Engineer: How does an antibody grip a site where acidic side chains alternate with hydrophobic ones along a strand, with basic residues nearby? The target is Stage V sporulation protein S: MEVLKVSARSRSTAVAGAIAGVIREGNVAEVQAIGAGAVNQAVKAVAIARTYLEEDGIDIVCIPSFVEIDIDGQERTAVKLTVRRAS

The starting Fv is: VH: QVQLVQSGGEVKKPGASVKVSCKASGYSLNLHGASWVRQAPGQGLEWMGWISGWLGEIKYAQKVQGRVSMTIDTHTSTANMELRSLRSDDTAVYYCAKREFDVVEEKKRLGKSVWGQGTTVTVSS VL: DVVMTQSPLSLPVTLGQPASISCRSSQSLLQRLGNTALSWFQQRPGQSPRRLIYKATLRDSGVPDRFSGSGSGTDFTLKISRVEAEDVGVYYCMQTKQEPLTFGGGTKVEIK

The predicted pose of the binder on its target:
């Protein structure tokens, strides 16, 4: 499992390339985002990664959930997107 | 080795600006970001704000809002704090510190606290 | 703003004896998931601050076990079980529950 942390400033195409690389290696990508802008970029990145992986004949699924993060003593809720091959 | 190394001390006149840099090594500044704290002579610690590379968030203490800018340069692994329109009461030692994070459910101990050595800024006529 | 009040302001101690520092917050520091957003820092003369305790009771990496934190809600205590010469300095509590992050006024520990 490879953890990818995404911000509102992340480029969705760069994140998509990282997701696709992890999936191509047979691994699971866990994409973490805090806040609406970061979540938007993370979801876009998954959508773009799906397009990249179509050329390889690889189908993927994305499972959203929450993960709790402590950042320097402050509790924050992150959205976690688990991206893996569809079996 | 995890380190934060700050730029050298500066003497400034009221109305000028100062930029304090904080170079990180041994960890990802882009992920962790930095907090900034200052200490006036003979006084306690005062939080100025923080910047997170991962979160894309910046927060400034209201006392310095409008006069401060915090940035991270990922190519040089350097956090920068610029304080503009300096006043004599901005005379202080300025510190940068690593921001820590962990997944709460795992209940792991945080990493070691890391602070820069401090940068003395003196504002005088 | 959350006001942090420390006492005493100055604490002269005898080597080998215990020391106790109090910190009070103007509101509860209990967070949603049950953790307490209170840290303790040590600043030795001429040095940067160093975190000793976080989440009110957890020792930071490399901090000797003679340091302990306790308390909940609004009342917190830092204890040094046996003061050593290297423990001279100023100790600060800090809350991280809400912005702006705020420190207590500090407690200066000196050897008698």

Analyst: Every structure and outcome here is computed rather than measured. With each chain numbered sequentially, CDR-H3 starts out pairing its backbone with target Glu68, Asp70 and Asp72. Heavy-chain Trp54 rests against target Ile34, Ile69 and Ile71, while the light chain reaches target residues including Gly73 and Glu75.

Engineer: Can I order heavy-chain D102S without worrying about losing binding?

Analyst: Yes, predicted binding improves, and this candidate becomes the current lead. Serine keeps the backbone hydrogen bond to target Asp70 while removing a negative charge beside it, which probably relieves repulsion.

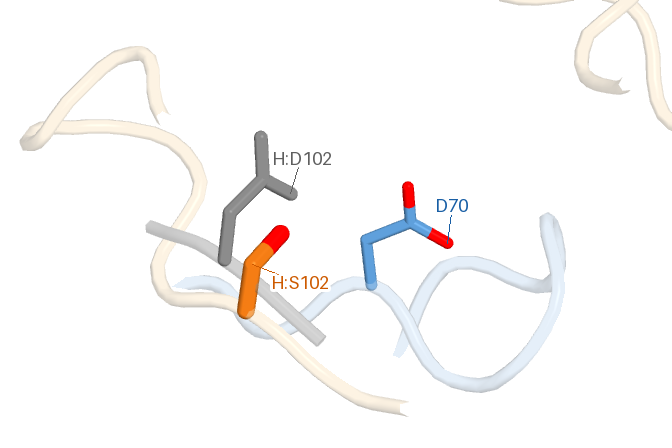
Heavy-chain D102S beside target Asp70, with the old side chain gray, the new one orange and target residues blue. These views use one predicted model apiece and draw its polar contacts as dashes; a bond that most other predictions lack is treated as absent in the text.

Engineer: Were the current lead to carry light-chain Q31Y/K55N, how would it fare?

Analyst: Worse, by prediction, so neither mutation stays. Gln31 hydrogen-bonds to the backbone of target Gly73 and Glu75, and Lys55 forms a salt bridge with target Asp70. The candidate cannot be placed reliably, and neither mutation can be singled out.

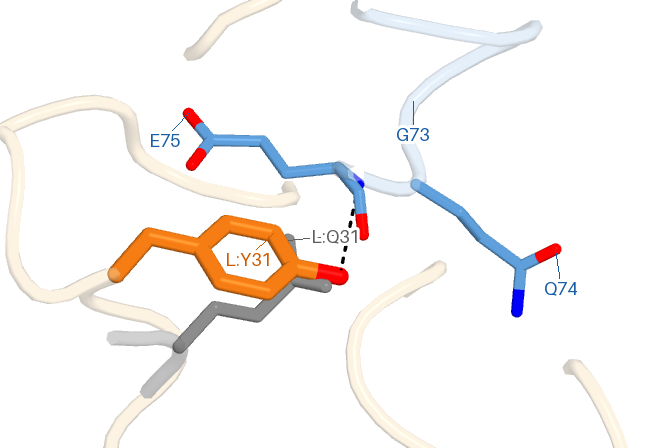
Light-chain Q31Y with target Gly73, Gln74 and Glu75.

Engineer: Does light-chain E99F sacrifice binding strength?

Analyst: No, modelled strength improves, and it is kept. In CDR-L3, glutamate only grazes target Gln74, whereas phenylalanine lies against it, plausibly burying more surface. Heavy-chain Ser35 also gains a hydrogen bond to target Asp72.

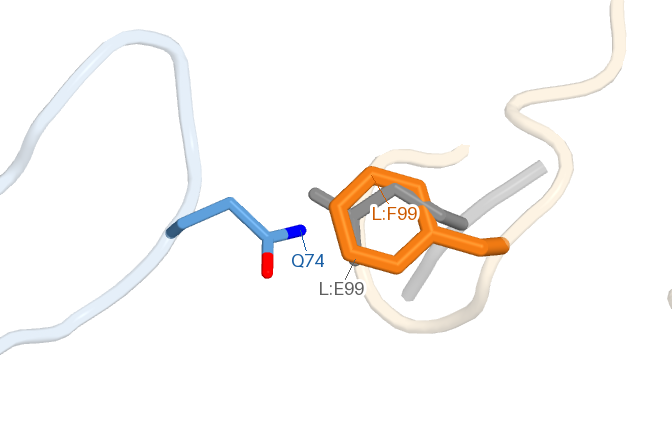
Light-chain E99F near target Gln74, with the old binder overlaid on the new pose.

Engineer: Does heavy-chain W54I make the association less stable?

Analyst: Yes, predicted stability falls, so tryptophan stays. From CDR-H2 it contacts target Lys5, Ser7, Gln32, Ile34, Ile69 and Ile71, and hydrogen-bonds to the Val6 backbone. Isoleucine retains only Ile34, suggesting that hydrophobicity cannot replace the ring's breadth and hydrogen-bond donor.

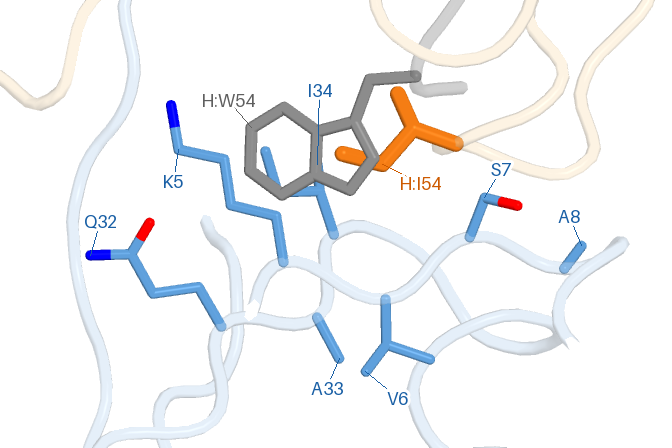
Heavy-chain W54I among target residues including Lys5, Val6, Gln32 and Ile34.

Engineer: Can I order heavy-chain E100D without losing binding?

Analyst: Yes, binding is expected to hold steady, though the current lead keeps Glu100. The shorter CDR-H3 residue loses a hydrogen bond to target Asp72 but preserves their backbone pairing, which may matter more.

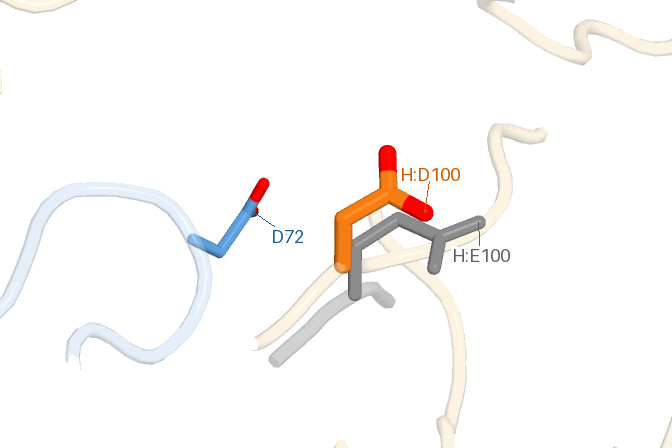
Heavy-chain E100D beside target Asp72.

Engineer: How would heavy-chain S35R fare against the current lead?

Analyst: Far worse in the prediction, so it is dropped. This CDR-H1 serine hydrogen-bonds to target Asp72. Arginine offers a complementary charge but may be too bulky; no dependable pose emerges to check that.

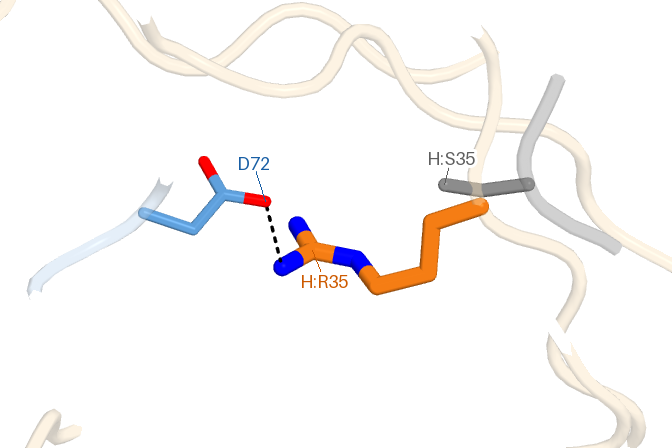
Heavy-chain S35R near target Asp72.

Engineer: Does heavy-chain G56V sacrifice strength?

Analyst: No, computed strength rises, and it joins the current lead. Glycine in CDR-H2 hardly reaches target Arg9. Valine supplies a side chain that settles against it, probably exploiting arginine's nonpolar stem.

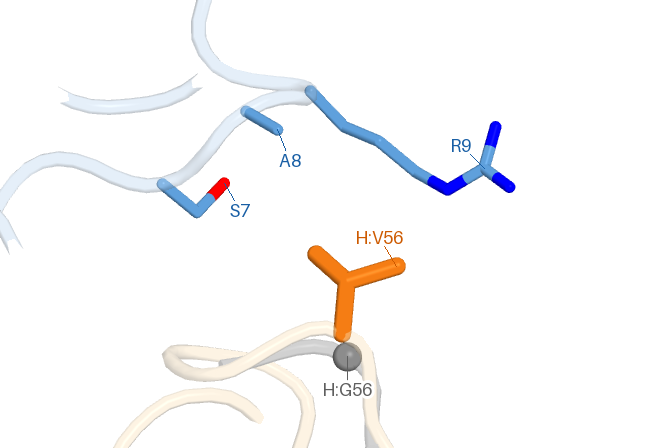
Heavy-chain G56V with target Ser7, Ala8 and Arg9.

Engineer: Does heavy-chain F101W destabilize the association?

Analyst: Yes, the modelled association is less stable, so it is set aside. Either ring at this CDR-H3 position touches target Lys5 and Ile71. Light-chain Arg32 loses its hydrogen bond to target Thr77, but other contacts form, leaving no clear explanation.

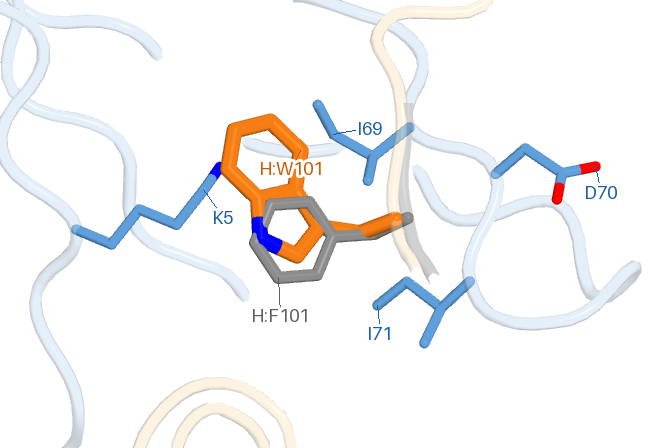
Heavy-chain F101W with target Lys5, Ile69, Asp70 and Ile71.

Engineer: Can I order light-chain L101Y and expect to keep binding?

Analyst: No, predicted binding drops sharply, and leucine stays in CDR-L3. Leucine just brushes target Gln74, while tyrosine presses against it and adds a hydrogen bond. Light-chain Arg32 and Thr96 lose hydrogen bonds to the target, so the larger ring may disturb its neighbours.

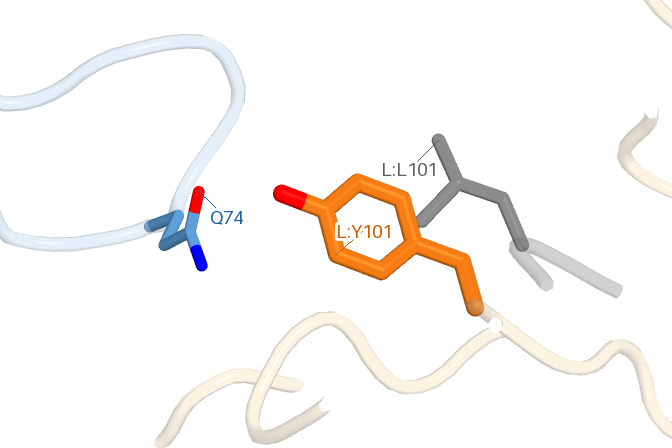
Light-chain L101Y beside target Gln74.

Engineer: Were the binder to carry heavy-chain S102E, how would it compare?

Analyst: It is predicted to bind worse, so serine remains. The backbone bond to target Asp70 survives, but heavy-chain Arg99 loses its salt bridge to target Asp72. Both aspartate and glutamate trail serine, suggesting that negative charge suits this position poorly.

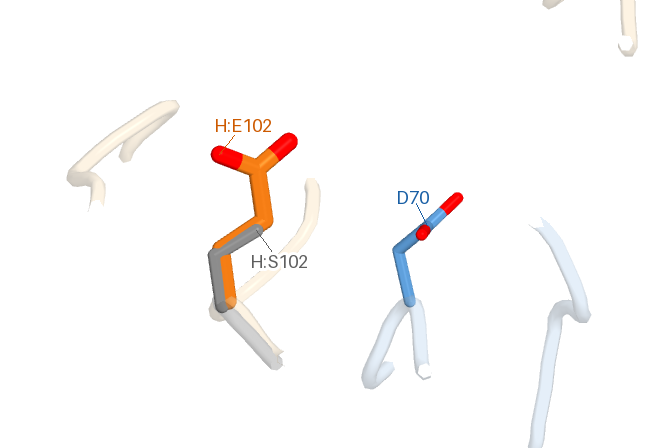
Heavy-chain S102E beside target Asp70.

Engineer: Does heavy-chain V104P sacrifice binding strength?

Analyst: Yes, the predicted loss is large, and it is discarded. This CDR-H3 valine pairs with the backbone of target Glu68 and lies along Glu68, Ile69 and Asp70. Proline keeps only the Ile69 contact. It lacks a backbone NH, which probably explains the broken pairing.

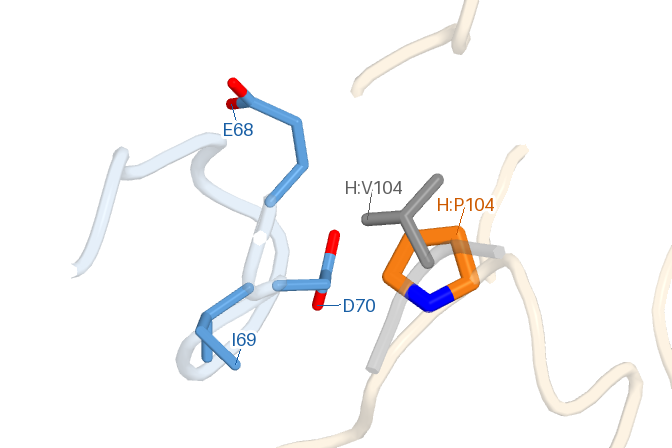
Heavy-chain V104P with target Glu68, Ile69 and Asp70.

Engineer: Does heavy-chain R99Q/F101E make the association less stable?

Analyst: No, computed stability increases, and both CDR-H3 mutations are kept. Gln99 still touches target Asp72, without arginine's salt bridge. Glu101 preserves phenylalanine's contacts with target Lys5 and Ile71 and adds a salt bridge to Lys5. That bridge may help, but the two mutations' contributions cannot be separated.

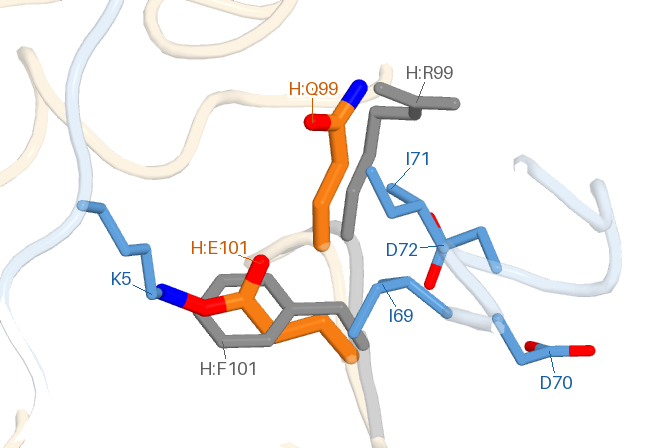
Heavy-chain R99Q/F101E with target residues including Lys5, Ile71 and Asp72.

Engineer: Can I order heavy-chain H32N without risking binding?

Analyst: Yes, binding is expected to improve, making this the current lead. The CDR-H1 histidine only skims target Lys5, and asparagine makes no lasting target contact, so the contacts do not explain the gain.

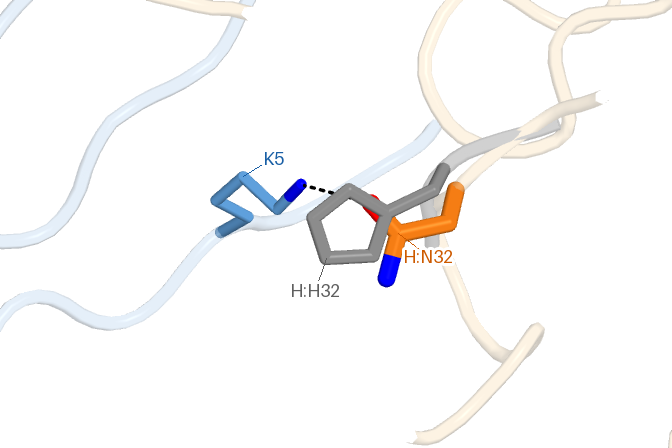
Heavy-chain H32N near target Lys5.

Engineer: How would a candidate with heavy-chain N32H/V104K fare?

Analyst: Far worse, as modelled, so neither is adopted. His32 regains its faint touch on target Lys5. Lys104 keeps the backbone bond and packing with target Glu68 but loses Ile69 and Asp70. Undoing H32N probably costs something, leaving lysine's share uncertain.

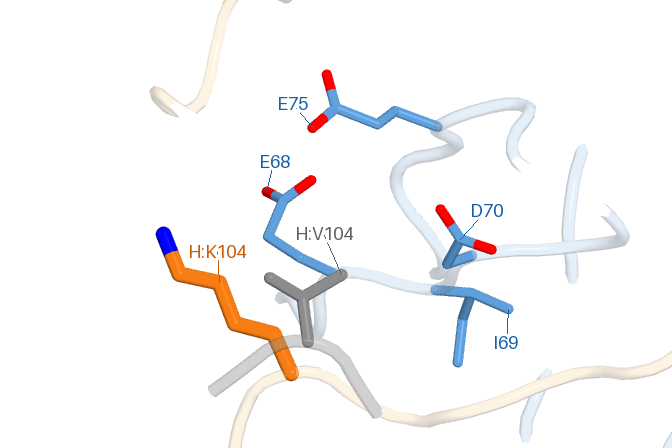
Heavy-chain V104K with target Glu68, Ile69, Asp70 and Glu75.

Engineer: Does heavy-chain V56A sacrifice strength?

Analyst: Yes, predicted strength declines, so valine stays. Alanine, like glycine, scarcely reaches target Arg9, supporting the idea that this position needs enough bulk to rest against it.

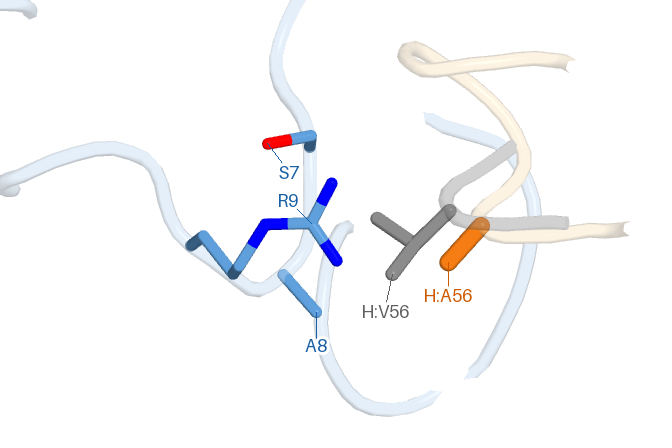
Heavy-chain V56A with target Ser7, Ala8 and Arg9.

Engineer: Does heavy-chain V104A make the complex less stable?

Analyst: No, modelled stability is about the same, and the current lead is unchanged. Alanine loses contact with target Asp70 but still touches Glu68 and Ile69 and keeps the backbone bond. Valine's extra bulk therefore seems dispensable.

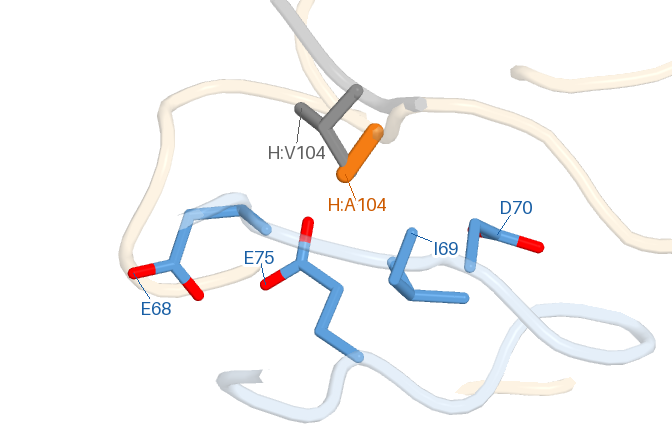
Heavy-chain V104A with target Glu68, Ile69, Asp70 and Glu75.

Engineer: Can I order light-chain K55E without worrying about binding?

Analyst: No, predicted binding drops, so lysine is retained. This CDR-L2 lysine lies against target Asp70. Glutamate puts a negative charge there instead, and the two acids probably repel.

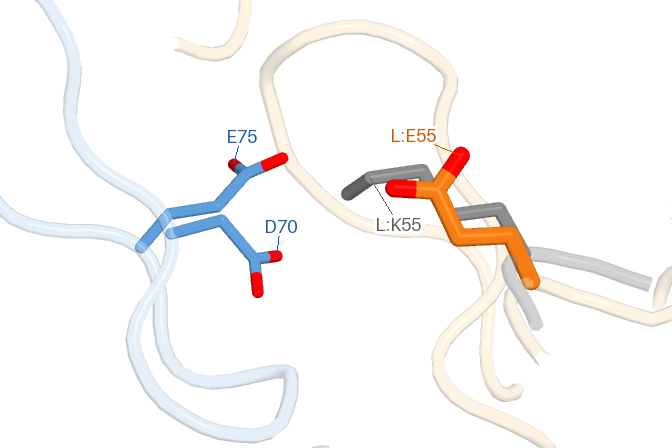
Light-chain K55E near target Asp70 and Glu75.

Engineer: Which design comes out best overall?

Analyst: The one carrying heavy-chain H32N/G56V/R99Q/F101E/D102S and light-chain E99F. It is predicted to bind far better than the start, with a confidently modelled interface. Its sequence is: VH: QVQLVQSGGEVKKPGASVKVSCKASGYSLNLNGASWVRQAPGQGLEWMGWISGWLVEIKYAQKVQGRVSMTIDTHTSTANMELRSLRSDDTAVYYCAKQEESVVEEKKRLGKSVWGQGTTVTVSS VL: DVVMTQSPLSLPVTLGQPASISCRSSQSLLQRLGNTALSWFQQRPGQSPRRLIYKATLRDSGVPDRFSGSGSGTDFTLKISRVEAEDVGVYYCMQTKQFPLTFGGGTKVEIK

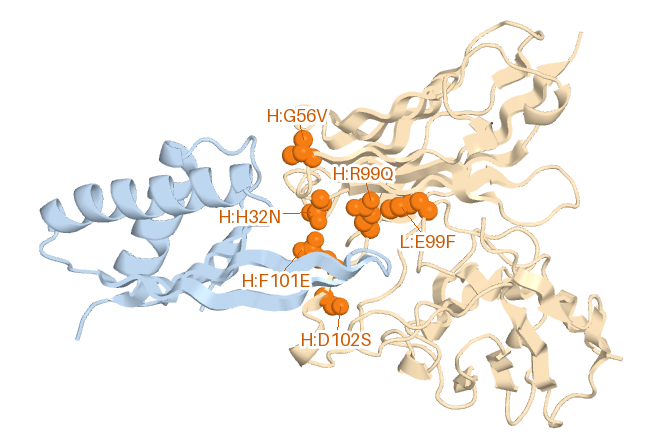
The whole final complex, with the target pale blue, the binder pale orange and side chains that differ from the start as orange spheres.

Engineer: What does this target want from a binder?

Analyst: The predictions favor backbone pairing from heavy-chain positions 100, 102 and 104 to target Asp72, Asp70 and Glu68. Either acid serves at 100, neutral serine is preferred at 102, and valine or alanine suits 104.

Around that pairing, they favor the broad ring of heavy-chain Trp54 over the target's isoleucines, heavy-chain Val56 against target Arg9, small, polar heavy-chain Ser35 by target Asp72, and light-chain Phe99 against target Gln74. Heavy-chain Gln99 and Glu101 are favored as a pair, and heavy-chain Asn32 for unclear reasons.

They disfavor acids beside target Asp70, at either heavy-chain 102 or light-chain 55, and proline at heavy-chain 104. They also disfavor the larger side chains tried at heavy-chain 35 and 101 and light-chain 101, even where these offer an opposite charge or a new hydrogen bond.